The starting design is a nanobody that sits against a helical stretch and nearby loops of TonB, an energy transducer from Pseudomonadota.

Target sequence: MATVARKEGEGASSHSRSEPRTAAQAARPVPEGARPLFFAHIRYPWQARRMGWQGRVEVGFDVLARRLNHVRLLASSGHHVLDDAALDGVKAVDRVDLADGSYVLPVRFVLQ

Starting nanobody: EVQLVESGGGLVQAGGSLRLSCVASGIISSNNVMAWYRQPPGNERDWVATIFRDRTWYADSVKGRFTVSRDNAKNTLYLQMNSLEPEDTATYYCWDYNRQIWGQGTLVTVSS

Predicted structure:
């Protein structure tokens, strides 16, 4: 079954907004043990699967008091349908056991 | 109120195998994100494996040696542990993300 998979080894995307303060307060990669929770909520859209679209999306978000904030697209796959699937899946995660801070989650949509 | 009860722990020689069970008092559907964690003596709880539907994820330290599975008809999550090492000594916990509940744990001791 071709479904969403996220693999370790993808580095966090450096996303500079030119803010001089510690914007690079270093969005950190989502830890290994936390990634499956997000991947479980990300669905491969049927339209993208039918069209054979694959790609990589980078999703950013902030954590405050175990809750997600500011879920945002850091890098597009080139396909709105895949980008939206990743964003929507991340937004569906209600609680996380992550320290407060900024995170990057690379999401790969790969067909088998 | 749903509870998770782990069993199958015990003392085993290095190189041996154990199968842990986690029985839920309520229904665990394939839509539940279920996981195994372990807490080595005097240490923090570490992620071991996660299962969602037919997808599984493993910590690098256990890949190829441990297998997570579930039997939805029995409301049971399993962890097959092969090629056990002393470093696998820990209390193993079952976790249901959707309900946000932990089991009470089962102790695994691997002796050299």
């Amino acid at each position: 079954m071709a479904t969403v998979a996220r693999k370790e080894g993808e580095g966090a995307s450096s996303h500079s907004r030119s803010e001089p303060r510690t914007a690079a307060q270093a969005a950190r990669p989502v830890p290994e043990g936390a990634r499956p929770l997000f991947f479980a909520h990300i669905r491969y859209p049927w339209q993208a699967r039918r069209m054979g679209w694959q790609g990589r999306v980078e999703v950013g978000f902030d954590v405050l008091a175990r809750r997600l904030n500011h879920v945002r697209l850091l890098a597009s796959s080139g396909h709105h349908v895949l980008d939206d699937a990743a964003l929507d899946g991340v937004k569906a995660v209600d609680r996380v056991d992550l320290a407060d801070g900024s995170y990057v989650l690379p999401v790969r949509f790969v067909l088998q | 109120e749903v509870q998770l009860v782990e069993s199958g722990g015990g003392l085993v020689q290095a190189g041996g195998s154990l199968r842990l069970s986690c029985v839920a008092s309520g229904i665990i559907s394939s839509n539940n994100v279920m996981a195994w964690y372990r807490q080595p003596p005097g240490n923090e709880r570490d992620w071991v494996a996660t299962i969602f539907r037919d997808r599984t994820w493993y910590a690098d330290s256990v890949k190829g040696r441990f297998t997570v599975s579930r039997d939805n008809a029995k409301n049971t999550l399993y962890l097959q542990m092969n090629s056990l090492e002393p470093e696998d000594t820990a209390t193993y916990y079952c976790w249901d993300y959707n309900r946000q509940i932990w089991g009470q744990g089962t102790l695994v001791t691997v002796s050299s």

Residues are numbered sequentially along each chain, not by an antibody scheme. The binder's framework Trp47 lies over target Glu32, Gly33 and Pro36. Its CDR2 loop covers target Pro36, Phe39 and Ala40, while CDR3 reaches Leu37, His41, Asp94 and Arg95.

All structures and outcomes here come from computation, not from experiment. Each mutant is made from, and compared with, the best design so far, called the incumbent.

## Mutant 1

Binder Thr50, in CDR2, packs against target Pro36. What does Thr50Val do?

Prediction: Affinity falls sharply, and no reliable binding pose emerges. Valine is about the size of threonine, so the loss of the hydroxyl may be responsible.

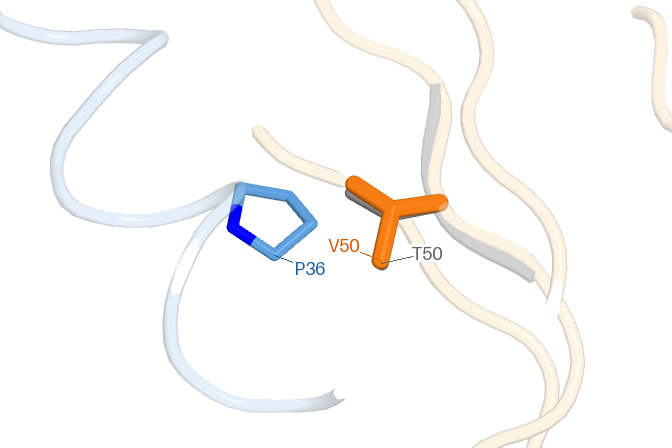
Thr50Val laid onto the earlier design's pose beside target Pro36, with the old side chain gray, the new one orange and the target's residues blue. Each close-up shows one of several predicted models, with close polar atoms joined by dashes; the discussion ignores those that don't recur across predictions.

## Mutant 2

Binder Tyr58, in CDR2, only grazes target Glu32. How does Tyr58Asn fare?

Prediction: Affinity rises, making this the incumbent. Asparagine also just brushes Glu32, so the contacts do not explain the gain.

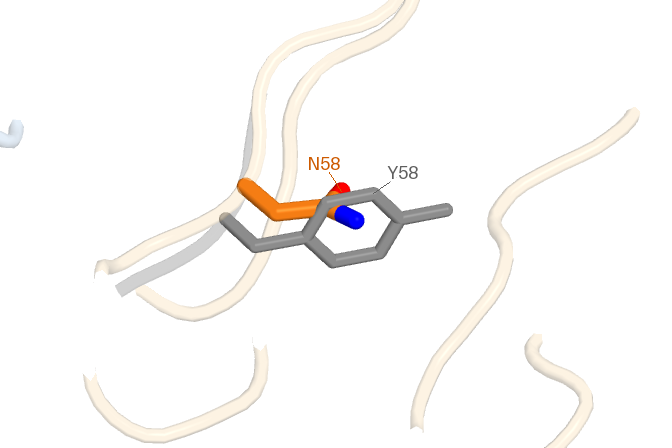
Tyr58Asn, with no target residue near enough to be drawn.

## Mutant 3

Binder Arg55, in CDR2, hydrogen-bonds to the backbone of target Phe39. What follows from Arg55His?

Prediction: There is a large fall in affinity. Histidine makes no lasting target contact, perhaps because its short, rigid side chain cannot reach as arginine does.

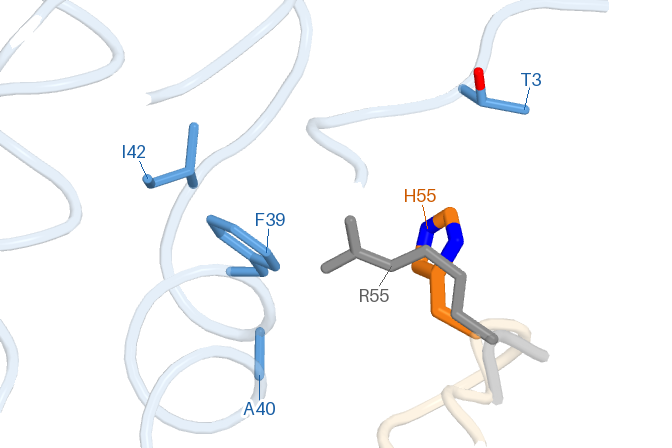
Arg55His with target Thr3, Phe39, Ala40 and Ile42.

## Mutant 4

How does Arg55Tyr, at the same hydrogen bond to target Phe39, affect binding?

Prediction: Affinity falls steeply, and the complex has no dependable pose. Tyrosine can donate a hydrogen bond, but its ring may fit poorly here.

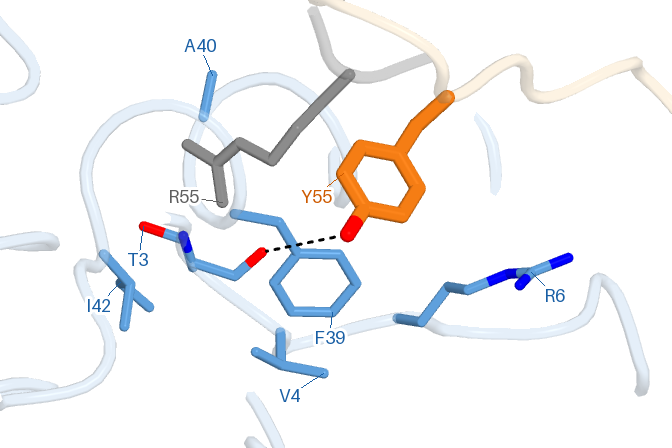
Arg55Tyr with target Thr3, Val4, Arg6, Phe39, Ala40 and Ile42.

## Mutant 5

Binder Thr50 rests on target Pro36, and Asn58 skims target Glu32. What happens with Thr50Ser and Asn58His together?

Prediction: Affinity rises, and both mutations pass into the new incumbent. Ser50 still meets Pro36, while His58 has no stable target contact. The pose shifts: binder Val33 now packs on target Pro36 and Leu37, and binder Tyr37 hydrogen-bonds to the target Gly33 backbone. Binder Trp47, Trp57 and Asp60 lose contacts with target Pro36, Ala40 and Glu32, respectively. The new seating may explain the gain, but neither mutation can be credited alone.

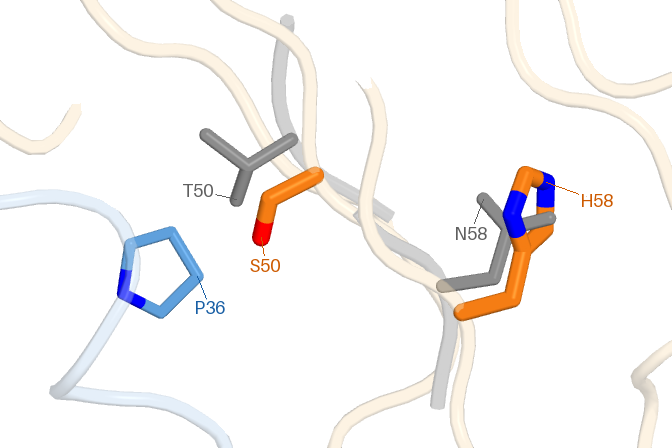
Thr50Ser and Asn58His with target Pro36.

## Mutant 6

In this incumbent, binder Arg55 still bonds to the target Phe39 backbone. What is the effect of Arg55Phe?

Prediction: Affinity falls a long way. The pose moves, and phenylalanine packs on target Met1 with no hydrogen bond to offer. Rings seem ill suited to this position.

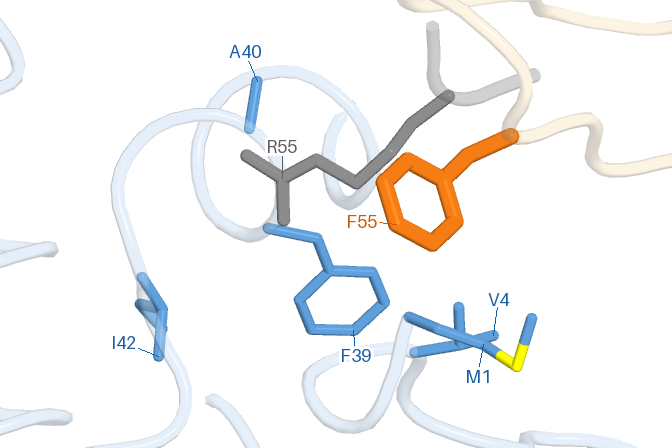
Arg55Phe with target Met1, Val4, Phe39, Ala40 and Ile42.

## Mutant 7

Binder Gln100, in CDR3, lightly touches target Arg66, Arg95, Val96 and Asp97. What does Gln100Met do?

Prediction: A rise in affinity makes this the incumbent. Met100 packs against target Arg95, Val96 and Asp97, and binder Trp47 regains target Pro36. A flexible, nonpolar side chain probably settles better against valine and the carbon portions of the charged residues.

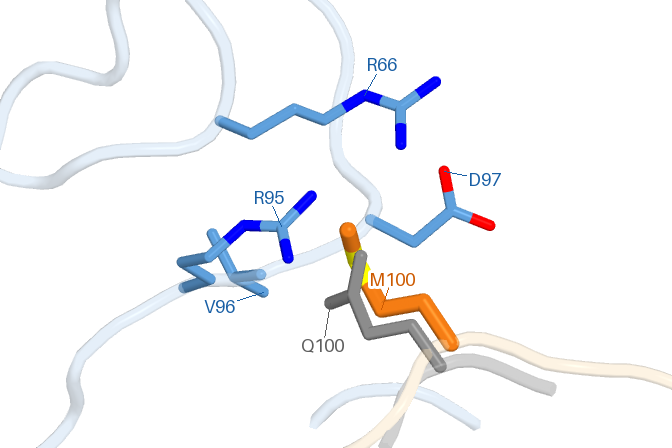
Gln100Met with target Arg66, Arg95, Val96 and Asp97.

## Mutant 8

Binder Arg55 now hydrogen-bonds to the backbone at both target Phe39 and Ile42. How does Arg55Leu compare?

Prediction: Affinity is about unchanged, and the incumbent stays. The pose shifts, and leucine holds no steady target contact. Arginine's bonds therefore seem dispensable in this design. The earlier losses may reflect ring shape, although those mutants came from different incumbents.

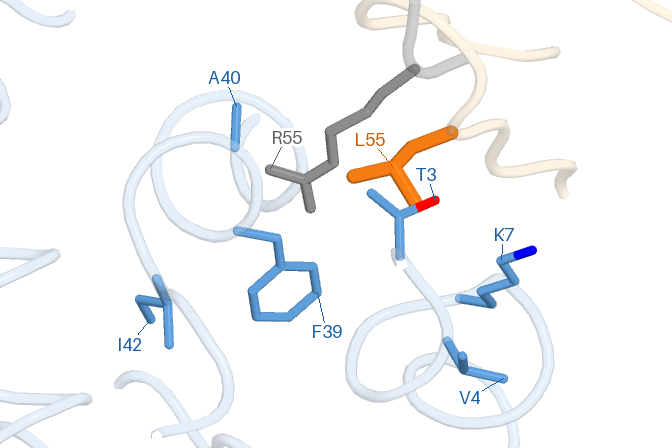
Arg55Leu with target Thr3, Val4, Lys7, Phe39, Ala40 and Ile42.

## Mutant 9

Binder Trp57, in CDR2, lies against target Pro36 and Phe39. What comes of Trp57Thr?

Prediction: Affinity falls heavily. Threonine scarcely reaches Pro36, and the shifted pose loses the contacts of binder Trp47 with Pro36 and binder Arg55 with target Ile42. Binder Tyr97 picks up Pro36, but that apparently cannot replace tryptophan's broad face.

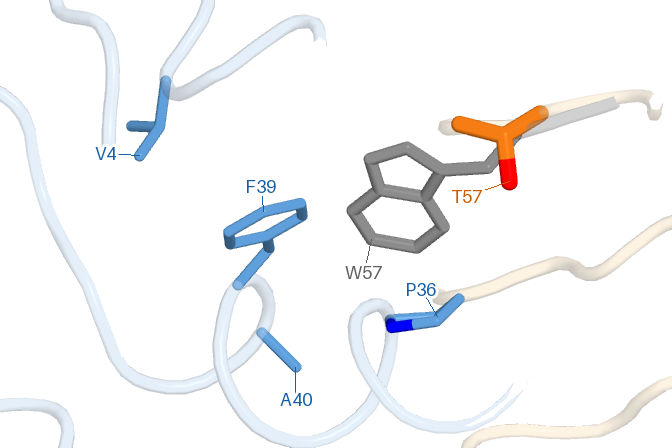
Trp57Thr with target Val4, Pro36, Phe39 and Ala40.

## Mutant 10

Binder Phe52, in CDR2, packs on target Ala40, and Trp57 on target Pro36 and Phe39. How do Phe52Val and Trp57Tyr fare together?

Prediction: Affinity falls. Val52 touches Pro36 and Ala40, and Tyr57 keeps both of tryptophan's partners. In a shifted pose, binder Arg53 bonds to the Ala40 backbone and binder Tyr97 packs on target Gly33, but Trp47 and Arg55 lose the same contacts as with Trp57Thr. Smaller side chains may cover the helix less well, though their separate effects are unknown.

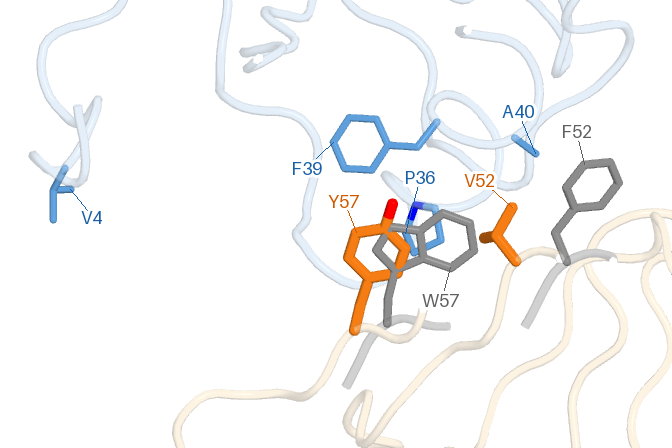
Phe52Val and Trp57Tyr with target Val4, Pro36, Phe39 and Ala40.

## Mutant 11

Binder Ser50 touches target Pro36, and Arg55 bonds to target Phe39 and Ile42. What do Ser50Phe and Arg55Leu do together?

Prediction: The fall in affinity is severe, with no trustworthy pose. Arg55Leu alone made little difference, which points to Phe50, probably too bulky for the space against Pro36.

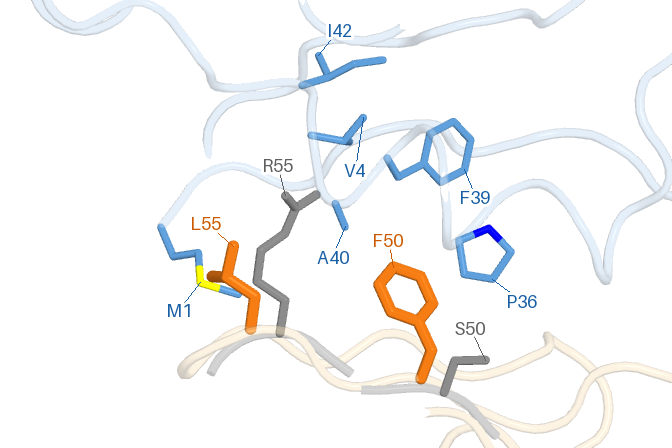
Ser50Phe and Arg55Leu with target Met1, Val4, Pro36, Phe39, Ala40 and Ile42.

## Mutant 12

Binder Ala59, in CDR2, makes glancing contact with target Glu32. What is the effect of Ala59Asn?

Prediction: Affinity holds roughly level, so the incumbent remains. Asparagine's contact with Glu32 is just as faint, as might be expected at the rim of the interface.

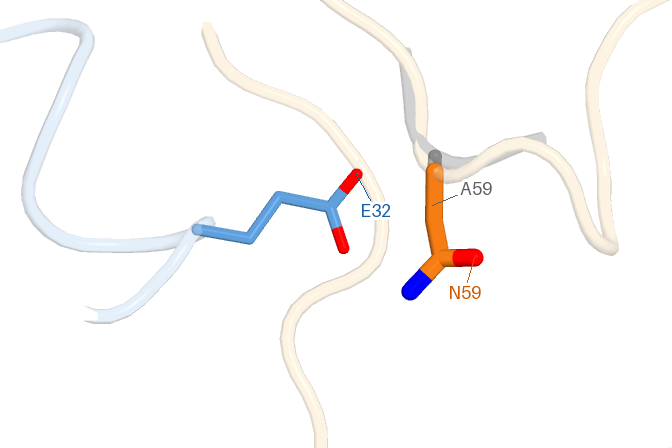
Ala59Asn with target Glu32.

## Mutant 13

Binder Met100 packs on target Arg95, Val96 and Asp97. What happens with Met100Asp?

Prediction: Affinity falls far below the incumbent's. Aspartate forms a salt bridge with Arg95 but leaves Val96 and Asp97. The pose shifts, adding hydrogen bonds from binder Asp60 to target Glu32 and binder Tyr97 to Arg95, while binder Val33, Tyr37 and Trp95 lose contacts. The charge pair seems a poor trade for the packing.

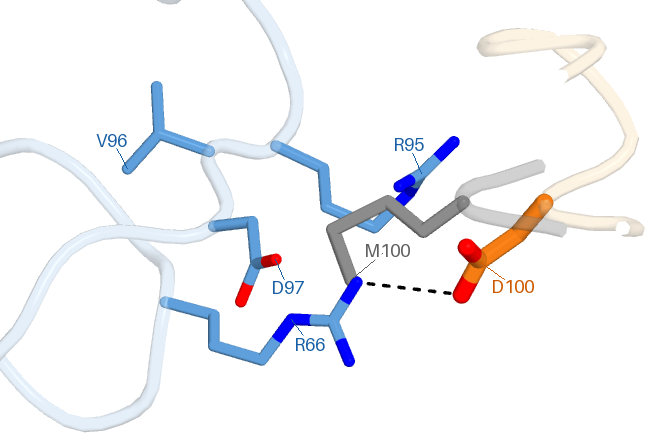
Met100Asp with target Arg66, Arg95, Val96 and Asp97.

## Mutant 14

Binder Tyr97, in CDR3, packs on target Leu37 and hydrogen-bonds to the target Gly33 backbone. How does Tyr97Lys fare?

Prediction: Affinity falls markedly. Lysine keeps Leu37 and forms a salt bridge with target Asp94, but the Gly33 bond is gone. As the pose moves, binder Val33 loses target Pro36 and binder Tyr37 loses Gly33, suggesting that Tyr97 helps hold the nanobody in place.

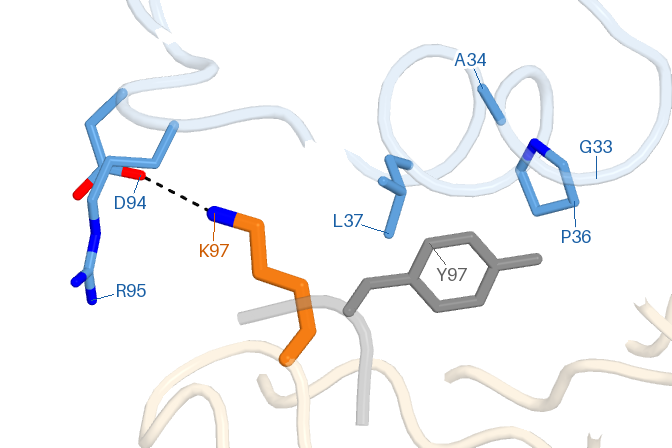
Tyr97Lys with target Gly33, Ala34, Pro36, Leu37, Asp94 and Arg95.

## Mutant 15

What does Tyr97Ile do at this same contact with target Gly33 and Leu37?

Prediction: The result is a steep fall in affinity. Isoleucine packs on Leu37 but cannot bond to Gly33. Binder Val33 and Trp47 lose target Pro36, and binder Tyr37 loses Gly33. Nonpolar contact with Leu37 appears insufficient.

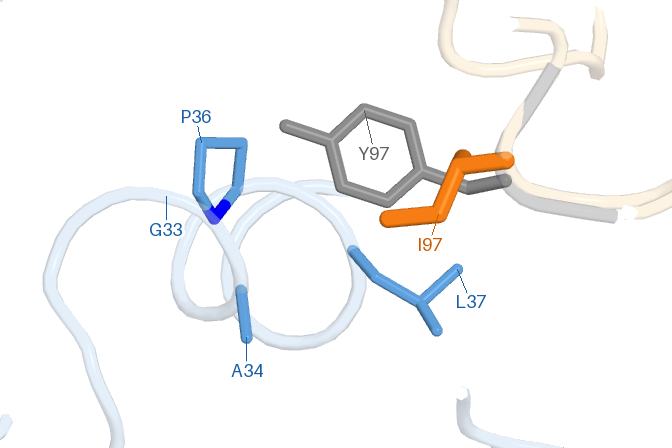
Tyr97Ile with target Gly33, Ala34, Pro36 and Leu37.

## Mutant 16

And how does Tyr97Asn compare with the tyrosine spanning target Gly33 and Leu37?

Prediction: Affinity falls, though less than with lysine or isoleucine. Asparagine touches Leu37 but is probably too short to bond to Gly33. In the shifted pose, binder Trp57 gains target Ala40, while binder Val33 and Tyr37 again lose contacts. Why the penalty is milder is unclear.

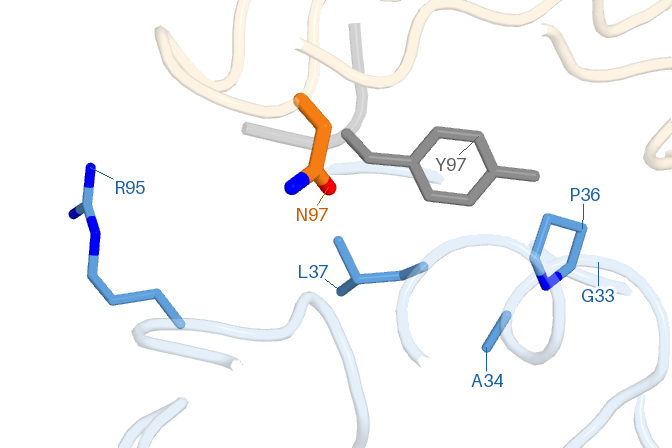
Tyr97Asn with target Gly33, Ala34, Pro36, Leu37 and Arg95.

## Mutant 17

Binder Ala59 brushes target Glu32, while Tyr97 engages target Gly33 and Leu37. What follows from Ala59Tyr with Tyr97Ile?

Prediction: Affinity falls sharply. Tyr59 packs on Glu32 and Ile97 on Leu37, with no bond from position 97 to Gly33. Tyr97Ile alone also caused a large loss, and the added rim contact does not make up for it.

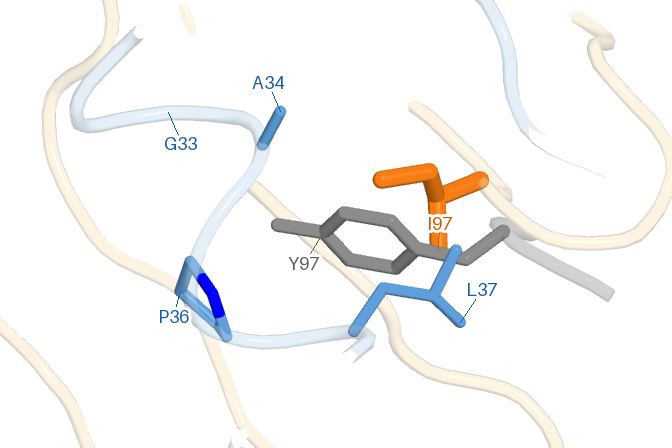
Tyr97Ile with target Gly33, Ala34, Pro36 and Leu37.

## Mutant 18

Binder Met100 lies across target Arg95, Val96 and Asp97. What is the effect of Met100Asn?

Prediction: Affinity falls substantially. Asparagine packs only on Arg95. The pose shifts, giving binder Asp60 and Tyr97 new contacts but costing Val33, Tyr37 and Arg55 some of theirs. Since neutral asparagine loses as aspartate does, a short, polar side chain is the likelier problem than charge alone.

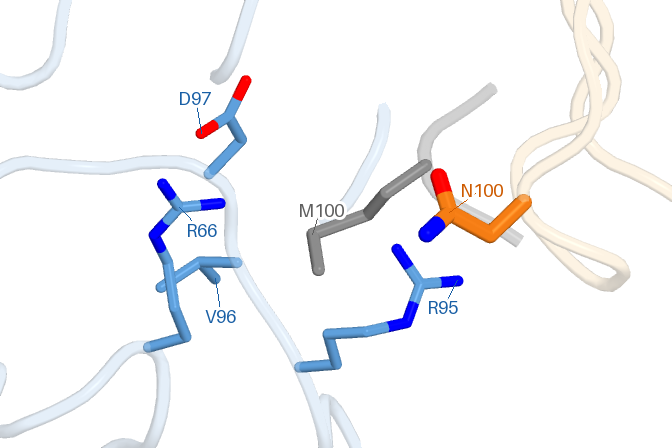
Met100Asn with target Arg66, Arg95, Val96 and Asp97.

## What the predictions favor

The best design overall is mutant 7, which differs from the start by Thr50Ser, Tyr58His and Gln100Met. Its predicted affinity is far higher, and its interface is modelled with confidence.

Final nanobody: EVQLVESGGGLVQAGGSLRLSCVASGIISSNNVMAWYRQPPGNERDWVASIFRDRTWHADSVKGRFTVSRDNAKNTLYLQMNSLEPEDTATYYCWDYNRMIWGQGTLVTVSS

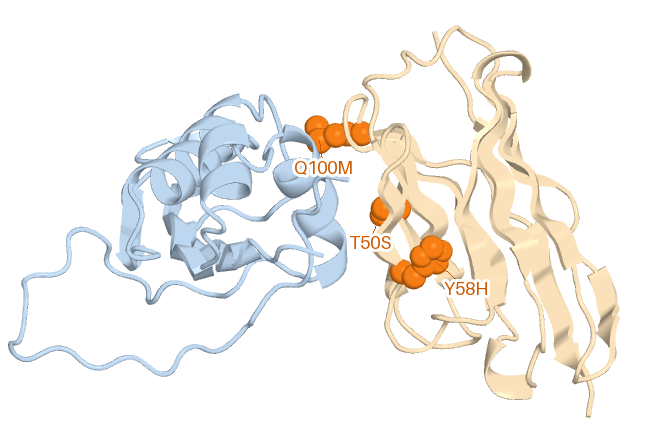
The final complex, with the target pale blue, the binder pale orange and the side chains that differ from the start as orange spheres.

The modelled interface centers on the target's helical surface around Pro36, covered by binder Val33, Trp47, Ser50 and Trp57, with Phe52 on target Ala40. The predictions favor a large aromatic at binder position 57 and a small hydroxyl-bearing residue at 50. They favor tyrosine at binder position 97, which packs on target Leu37 and joins binder Tyr37 in bonding to the target Gly33 backbone. At position 100 they favor a long, nonpolar side chain such as methionine against the target's Arg95 to Asp97 loop.

Binder position 55 takes arginine or leucine, and 59 takes alanine or asparagine. The predictions argue against rings at 55, valine or phenylalanine at 50, shrinking Trp57, short polar residues at 100, and giving up the contacts of Tyr97 or Met100 for a salt bridge.